Side-chain swaps in a minibinder against thioredoxin

The target was thioredoxin from Gammaproteobacteria.

Target sequence: MNKIIELTEQNFKNKVLQSKNFFLVDFWAPWCNPCKILAPILEEIAEEYSNISIGKVNIEEYSNIAPMYSIRSIPTLLLFYNSEVLATKVGAISKIQLKEFLDEHIKKNIKTS

Starting minibinder sequence: SPARRAEARDIAYLVRVAVAHARAFMAGMKDTPRARRVRRQTEAAIRRFERLEREGKLTLEMAKEFHAQFKELYRQIDEVLAAQ

Here is the predicted structure of the unmutated complex.
Amino acid sequence: MNKIIELTEQNFKNKVLQSKNFFLVDFWAPWCNPCKILAPILEEIAEEYSNISIGKVNIEEYSNIAPMYSIRSIPTLLLFYNSEVLATKVGAISKIQLKEFLDEHIKKNIKTS
Amino acid sequence: SPARRAEARDIAYLVRVAVAHARAFMAGMKDTPRARRVRRQTEAAIRRFERLEREGKLTLEMAKEFHAQFKELYRQIDEVLAAQ
């Protein structure tokens, strides 16, 4: 059973950058209503994709991570692989759109490896 | 102090994210008297915040005030959008 990981300044490198999986990172805040719409979609994706780790960064609690990746609005999803950002998606999206985004970038990286 | 300056920078970053969010969501408001009032308040707050930040006059106390103000303004923008 996949679990959404709480990402902090202390665990981000170990959990995300040193991960051997594709890692989807959601940048969010408690006051951000579109972020709340995205949250249950992430839970569903975590159950459906065993090859993707998912984590969330609360920018109100952990304010030093998002600036490193030039996050200027929320929600923003970053897809990491091999310690690098492969793709970015800004704004709340539907489950279908999120699956298309993930499938597109995972397929590209399987073909190029 | 270095600690106060660092905290002010962290809060100012959060305000900048909230400002970007408010701008994006104001674009979706239909033109009603309530929406115009919320837009005027939000735009005035944005202009004041950006001026103080540009001039190097944003104190920690001001940053905290803006942070609270923009969270409330975002709530009002949400209410306008939900009503339409």

All structures and binding outcomes described here were predicted by computation, and none was measured in an experiment.

1. The first step paired Y13S with F25Y in the binder's first helix, removing one aromatic ring and adding a hydroxyl to another. The starting design could not be placed reliably on the target, so neither old residue had known partners. The pair came out behind in the prediction. Its placement was also uncertain, and the loss could not be assigned to either swap.

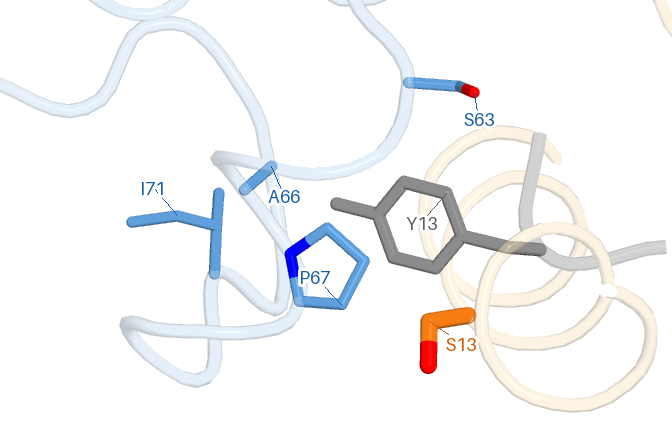
The Y13S swap, with the old side chain in gray, the new one in orange, and target residues S63, A66, P67 and I71 in blue. The close-ups each come from a single predicted structure, whose polar contacts are dashed; the text goes by what most predictions agree on, which may be fewer bonds.

2. Y13M replaced the same binder tyrosine, its contacts still unknown, with a flexible, nonpolar methionine. The predicted effect was negative. No dependable binding geometry emerged, but the result suggested that hydrophobic character alone could not stand in for tyrosine's ring and hydroxyl.

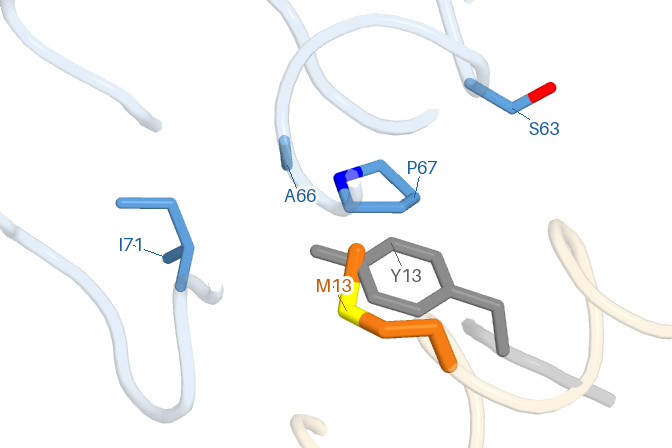
Y13M, shown with target residues S63, A66, P67 and I71.

3. Y13E put a negative charge at that position of the starting design. This swap was expected to reduce affinity. The complex remained poorly defined, so no particular contact could explain the result, although glutamate too lacked the aromatic ring.

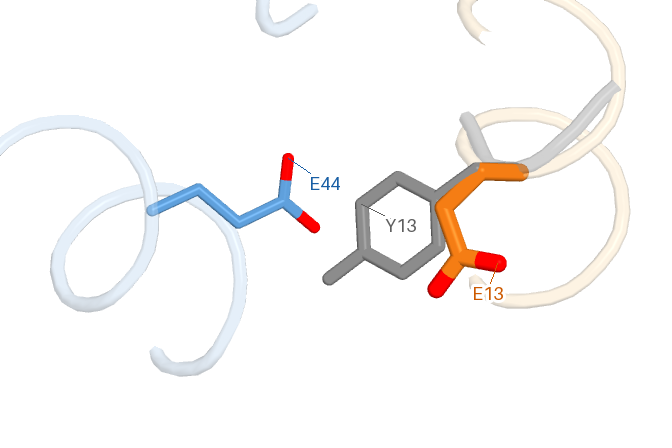
Y13E, with the old binder laid onto the new pose and target residue E44 drawn.

4. V17A trimmed a first-helix valine, whose partners were likewise unresolved, to a single methyl group. The variant came out behind the starting design in the prediction. Alanine generally favors a helix more than valine does, so lost nonpolar surface was a plausible cause, though there was no trustworthy structure to confirm it.

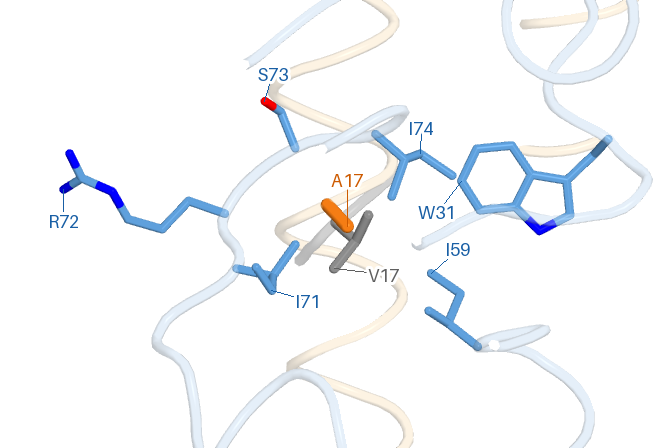
V17A among target residues W31, I59, I71, R72, S73 and I74.

5. L14A shortened a leucine in the binder's first helix, while H67E introduced an acid in the third. Neither old residue had assignable contacts. Together the swaps had a negative predicted effect. The variant did not settle into a clear position, and the two contributions could not be separated.

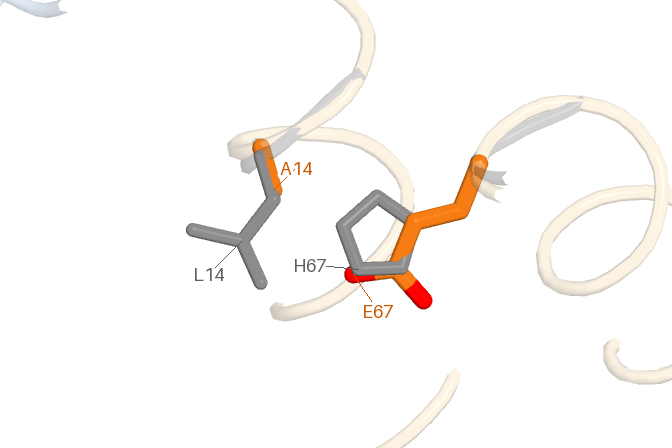
L14A and H67E, with the old binder laid onto the new pose and no target residue near enough to draw.

6. L14R exchanged that leucine alone for a long, positively charged arginine, again with no established contacts to go on. Affinity was expected to fall, and the starting sequence remained the working design. A preference for a nonpolar side chain of some size would fit both swaps at position 14, but the binding geometry was still unclear.

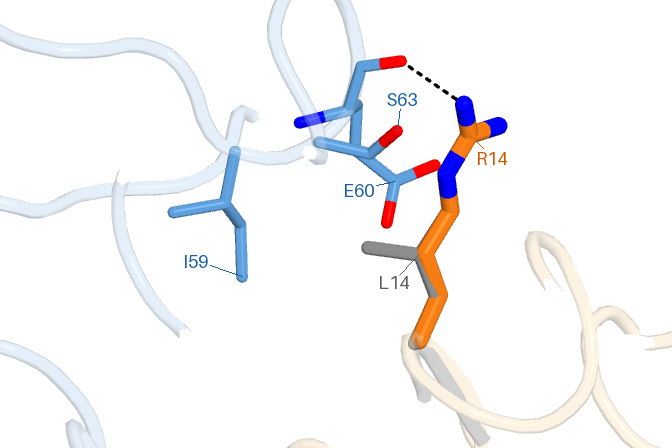
L14R beside target residues I59, E60 and S63.

7. D10R reversed a charge in the first helix, at an aspartate with no reliably modelled partner. The predicted effect was positive, and the variant became the working design. The binder now took a defined position, with its R10 lying against target S63 and forming a hydrogen bond to it. Arginine's reach and donor groups probably helped, as might the removal of an acid from the neighborhood of target E60.

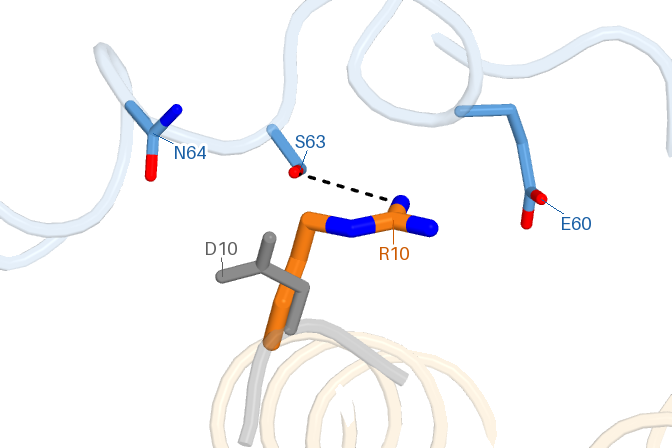
D10R with target residues E60, S63 and N64.

8. A18S added a hydroxyl to a first-helix alanine that rested against target W31. The prediction was essentially unchanged, and the working design kept alanine. Serine only grazed W31, while binder V17 lost its contact with W31 and gained one with target S73. The interface seemed able to accommodate either small residue through minor adjustments.

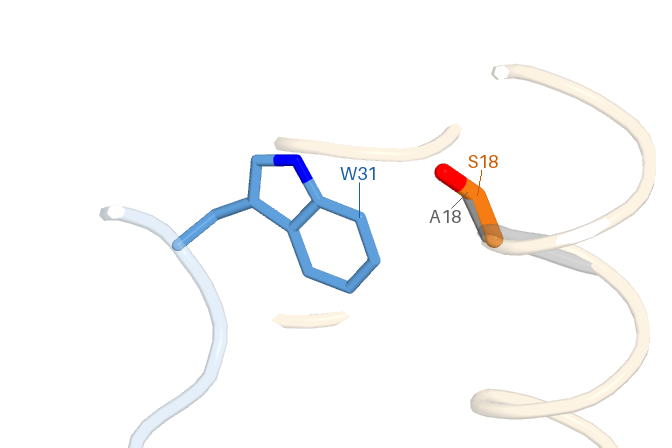
A18S next to target residue W31.

9. R10S replaced the binder arginine that touched and hydrogen-bonded to target S63. It came out behind the working design in the prediction. The serine made only glancing contact with target S63 and N64, although binder V17 picked up target S73. Serine can form hydrogen bonds, but it was probably too short to make this one.

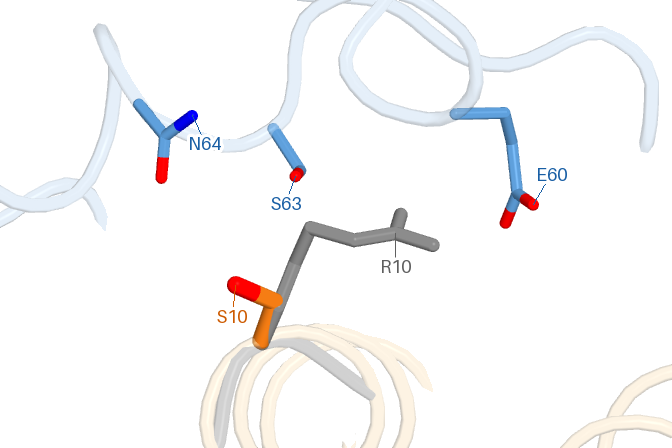
R10S with target residues E60, S63 and N64.

10. Y13R changed a binder tyrosine whose role could now be seen: it lay against target A66 and P67 and hydrogen-bonded to the backbone of target I71. The swap was expected to reduce affinity sharply. The binder could no longer be placed with confidence. Tyrosine probably suited this site by combining a flat packing surface with a rigidly positioned hydroxyl, a combination that serine, methionine, glutamate and arginine all lacked.

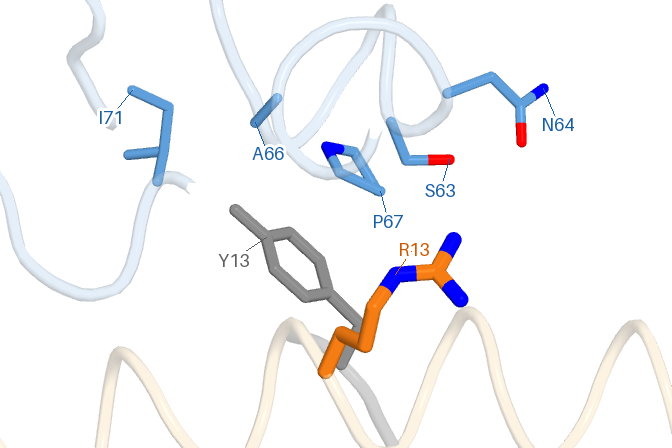
Y13R among target residues S63, N64, A66, P67 and I71.

11. R10V put a short, branched, nonpolar residue in place of the arginine bonded to target S63. The predicted effect was strongly negative. The defined binding geometry disappeared, leaving no new contacts to inspect. Valine offered neither arginine's reach nor a side-chain hydrogen bond, and its weaker preference for helices may have added to the cost.

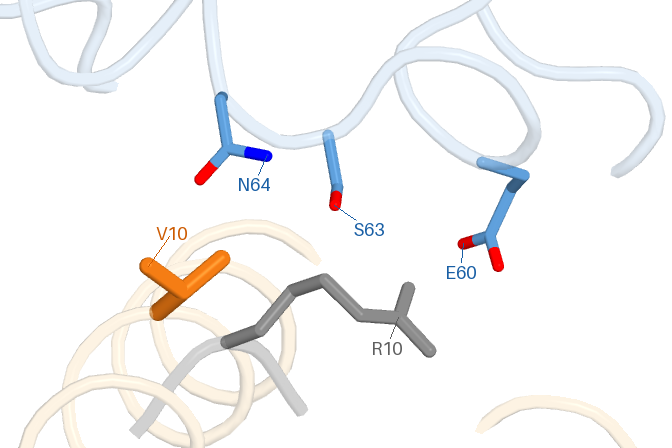
R10V with target residues E60, S63 and N64.

12. A20Q and F25Q placed two glutamines in the first helix, where A20 had brushed target R72 and F25 had leaned on target P34. The pair came out far ahead in the prediction, and both swaps entered the working design. Q20 made light contact with target R72 and S73, Q25 stayed against P34, and binder V17 lost contact with target W31. These modest changes did not explain so large a gain. Polar side chains may have suited partly exposed positions, but neither swap could be credited alone.

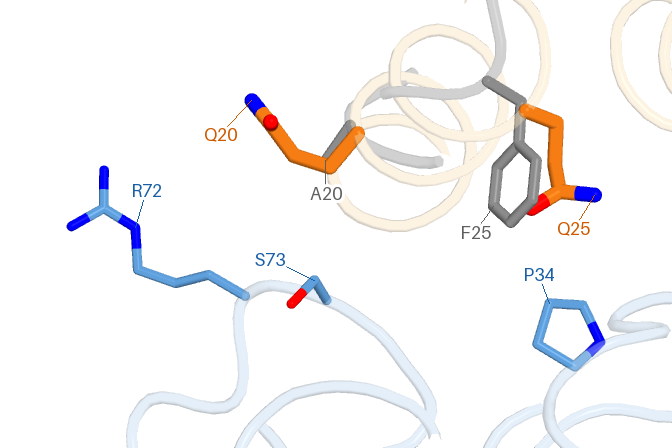
F25Q and A20Q with target residues P34, R72 and S73.

13. Y74I exchanged a tyrosine in the binder's third helix, which lay against target W31, for a smaller aliphatic residue. The swap was expected to enhance affinity greatly and was carried forward. The isoleucine preserved the W31 contact, and binder K71 gained a salt bridge to target E60. The more compact side chain probably let this helix sit more favorably against the tryptophan, bringing the two charges together.

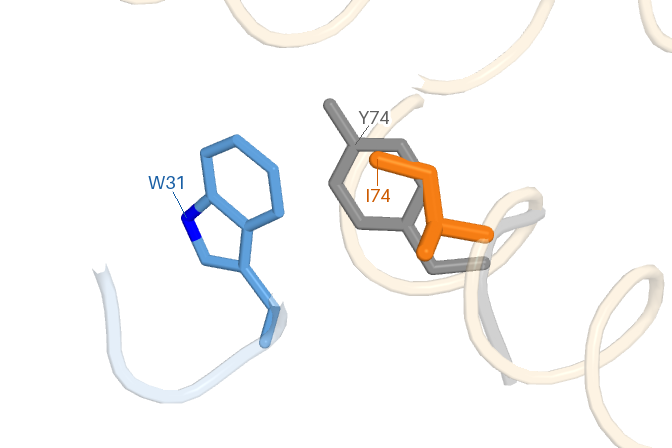
The binder's Y74I swap beside target residue W31.

14. V17M lengthened the first-helix valine that nestled against target I59 and I74. The variant fell far behind in the prediction. It had no reliable placement, so the cause could only be inferred: methionine was nonpolar enough for the two isoleucines, but perhaps too long or flexible for the space beside them.

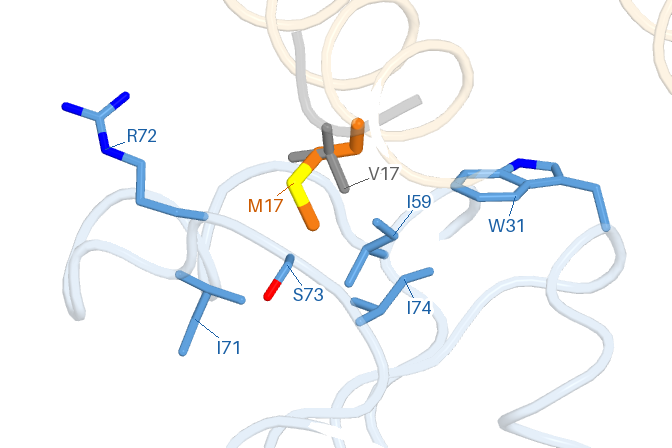
V17M among target residues W31, I59, I71, R72, S73 and I74.

15. Q69E gave a negative charge to a third-helix position that had no consistent contact with the target. The predicted effect was neutral, and the swap was not kept. Glutamate also stayed clear of the target, which likely explained why the charge mattered so little.

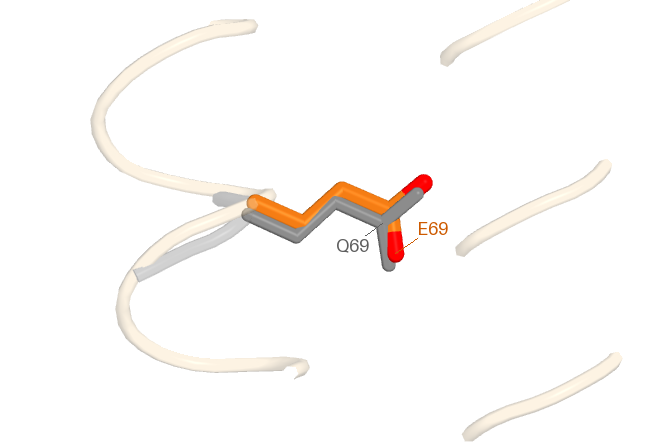
Q69E, with no target residue close enough to be shown.

16. V17I and A18M enlarged two neighbors in the first helix. The valine had contacted target I59 and I74, and the alanine target W31. The combination was expected to reduce affinity greatly. Both new residues kept those partners, but other contacts shifted. Binder R10 regained its contact and hydrogen bond with target S63, which had lapsed in the working design, and binder L14 met target E60. Meanwhile binder Q25 left target P34, binder H67 lost its hydrogen bond to E60, and binder K71 came off W31. The added bulk appeared to have shifted the binder's seating on the target.

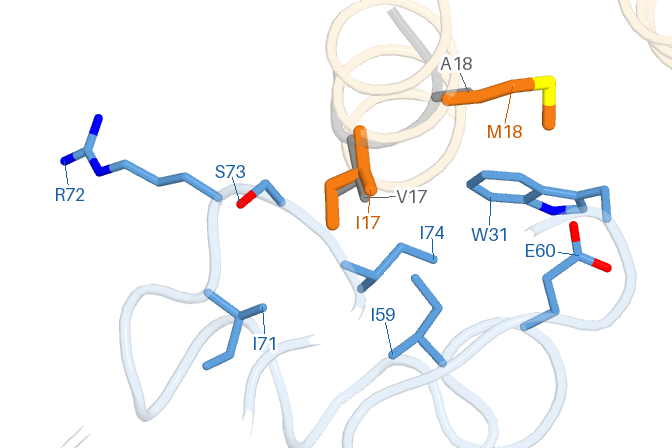
V17I and A18M with target residues including W31, I59, E60 and I74.

17. V17I was next combined with E53D, which shortened an acid in the binder's second helix. V17 had sat against target I59 and I74, whereas E53 had no regular target partner. The variant came out about level in the prediction, and the working design stood. I17 kept both contacts and added target R72, while D53 stayed out of the interface. Isoleucine thus seemed tolerable, pointing to A18M as the likelier source of the loss in the previous step.

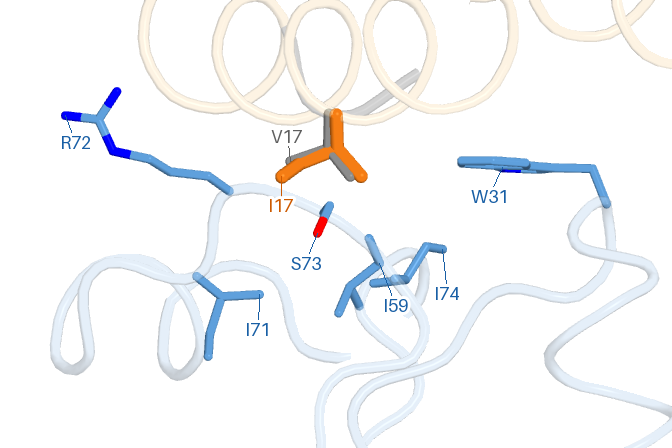
V17I among target residues W31, I59, I71, R72, S73 and I74.

18. H21W enlarged a ring in the first helix, and K71E reversed a charge in the third. H21 had fitted against target W31, C32 and P34, while K71 had lain along W31 and formed the salt bridge with target E60. The predicted effect was large and negative. W21 kept the histidine's partners, but E71 placed a like charge near E60. Binder Q25 also lost P34, and binder L14 gained contact with E60. Repulsion in place of a salt bridge was a likely cause, although crowding by the larger ring could have contributed.

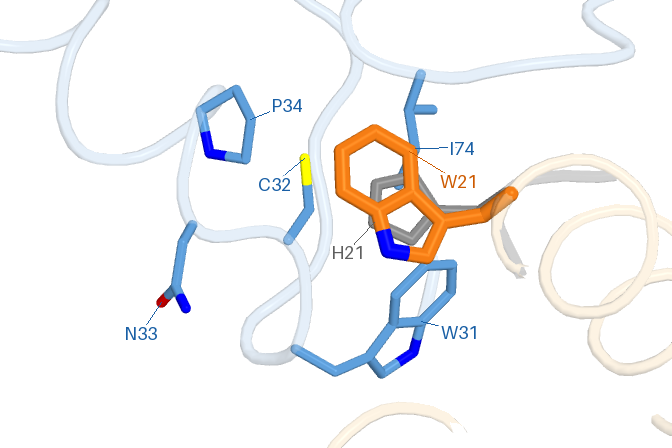
H21W with target residues W31, C32, N33, P34 and I74.

The best design overall was the one from step 13, carrying D10R, A20Q, F25Q and Y74I. It came out far ahead of the starting design in the prediction, with a confidently modelled interface.

Final sequence: SPARRAEARRIAYLVRVAVQHARAQMAGMKDTPRARRVRRQTEAAIRRFERLEREGKLTLEMAKEFHAQFKELIRQIDEVLAAQ

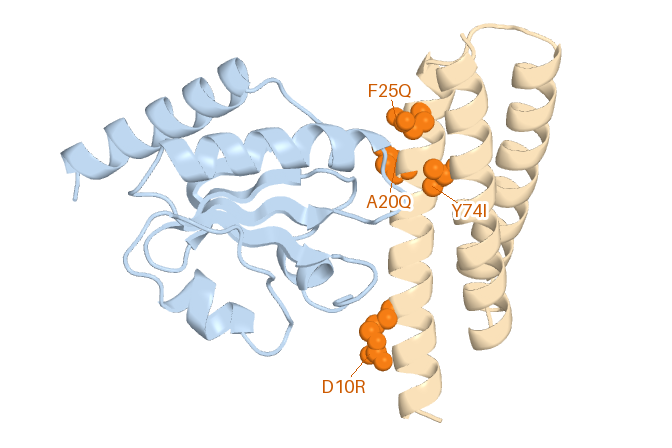
The whole final complex, with the target in pale blue, the binder in pale orange, and side chains that differ from the start as orange spheres.

The predictions favored a binder that gathered its first and third helices around target W31. On the first helix, they favored tyrosine at position 13, covering target A66 and P67 and bonding to the backbone of I71. Binder L14 supplied nonpolar bulk against target I59 and S63. Position 17 suited a branched valine or isoleucine against target I59 and I74, and position 18 a small residue against W31. Binder H21 spanned target W31, C32 and P34. Glutamines at positions 20 and 25 were favored as a pair, and arginine was the best residue tried at position 10, although its bond to S63 did not persist in the final model.

On the third helix, the predictions favored isoleucine over tyrosine at position 74 against target W31, together with a lysine at 71 that both touched W31 and paired with target E60. Binder H67 and D78 added hydrogen bonds to target E60 and N33, respectively. The predictions disfavored every replacement tried for binder Y13 and L14, short side chains at position 10, and alanine or methionine at 17. Bulk at 18 and an acid at 71 also appeared unfavorable, though that evidence came from paired swaps.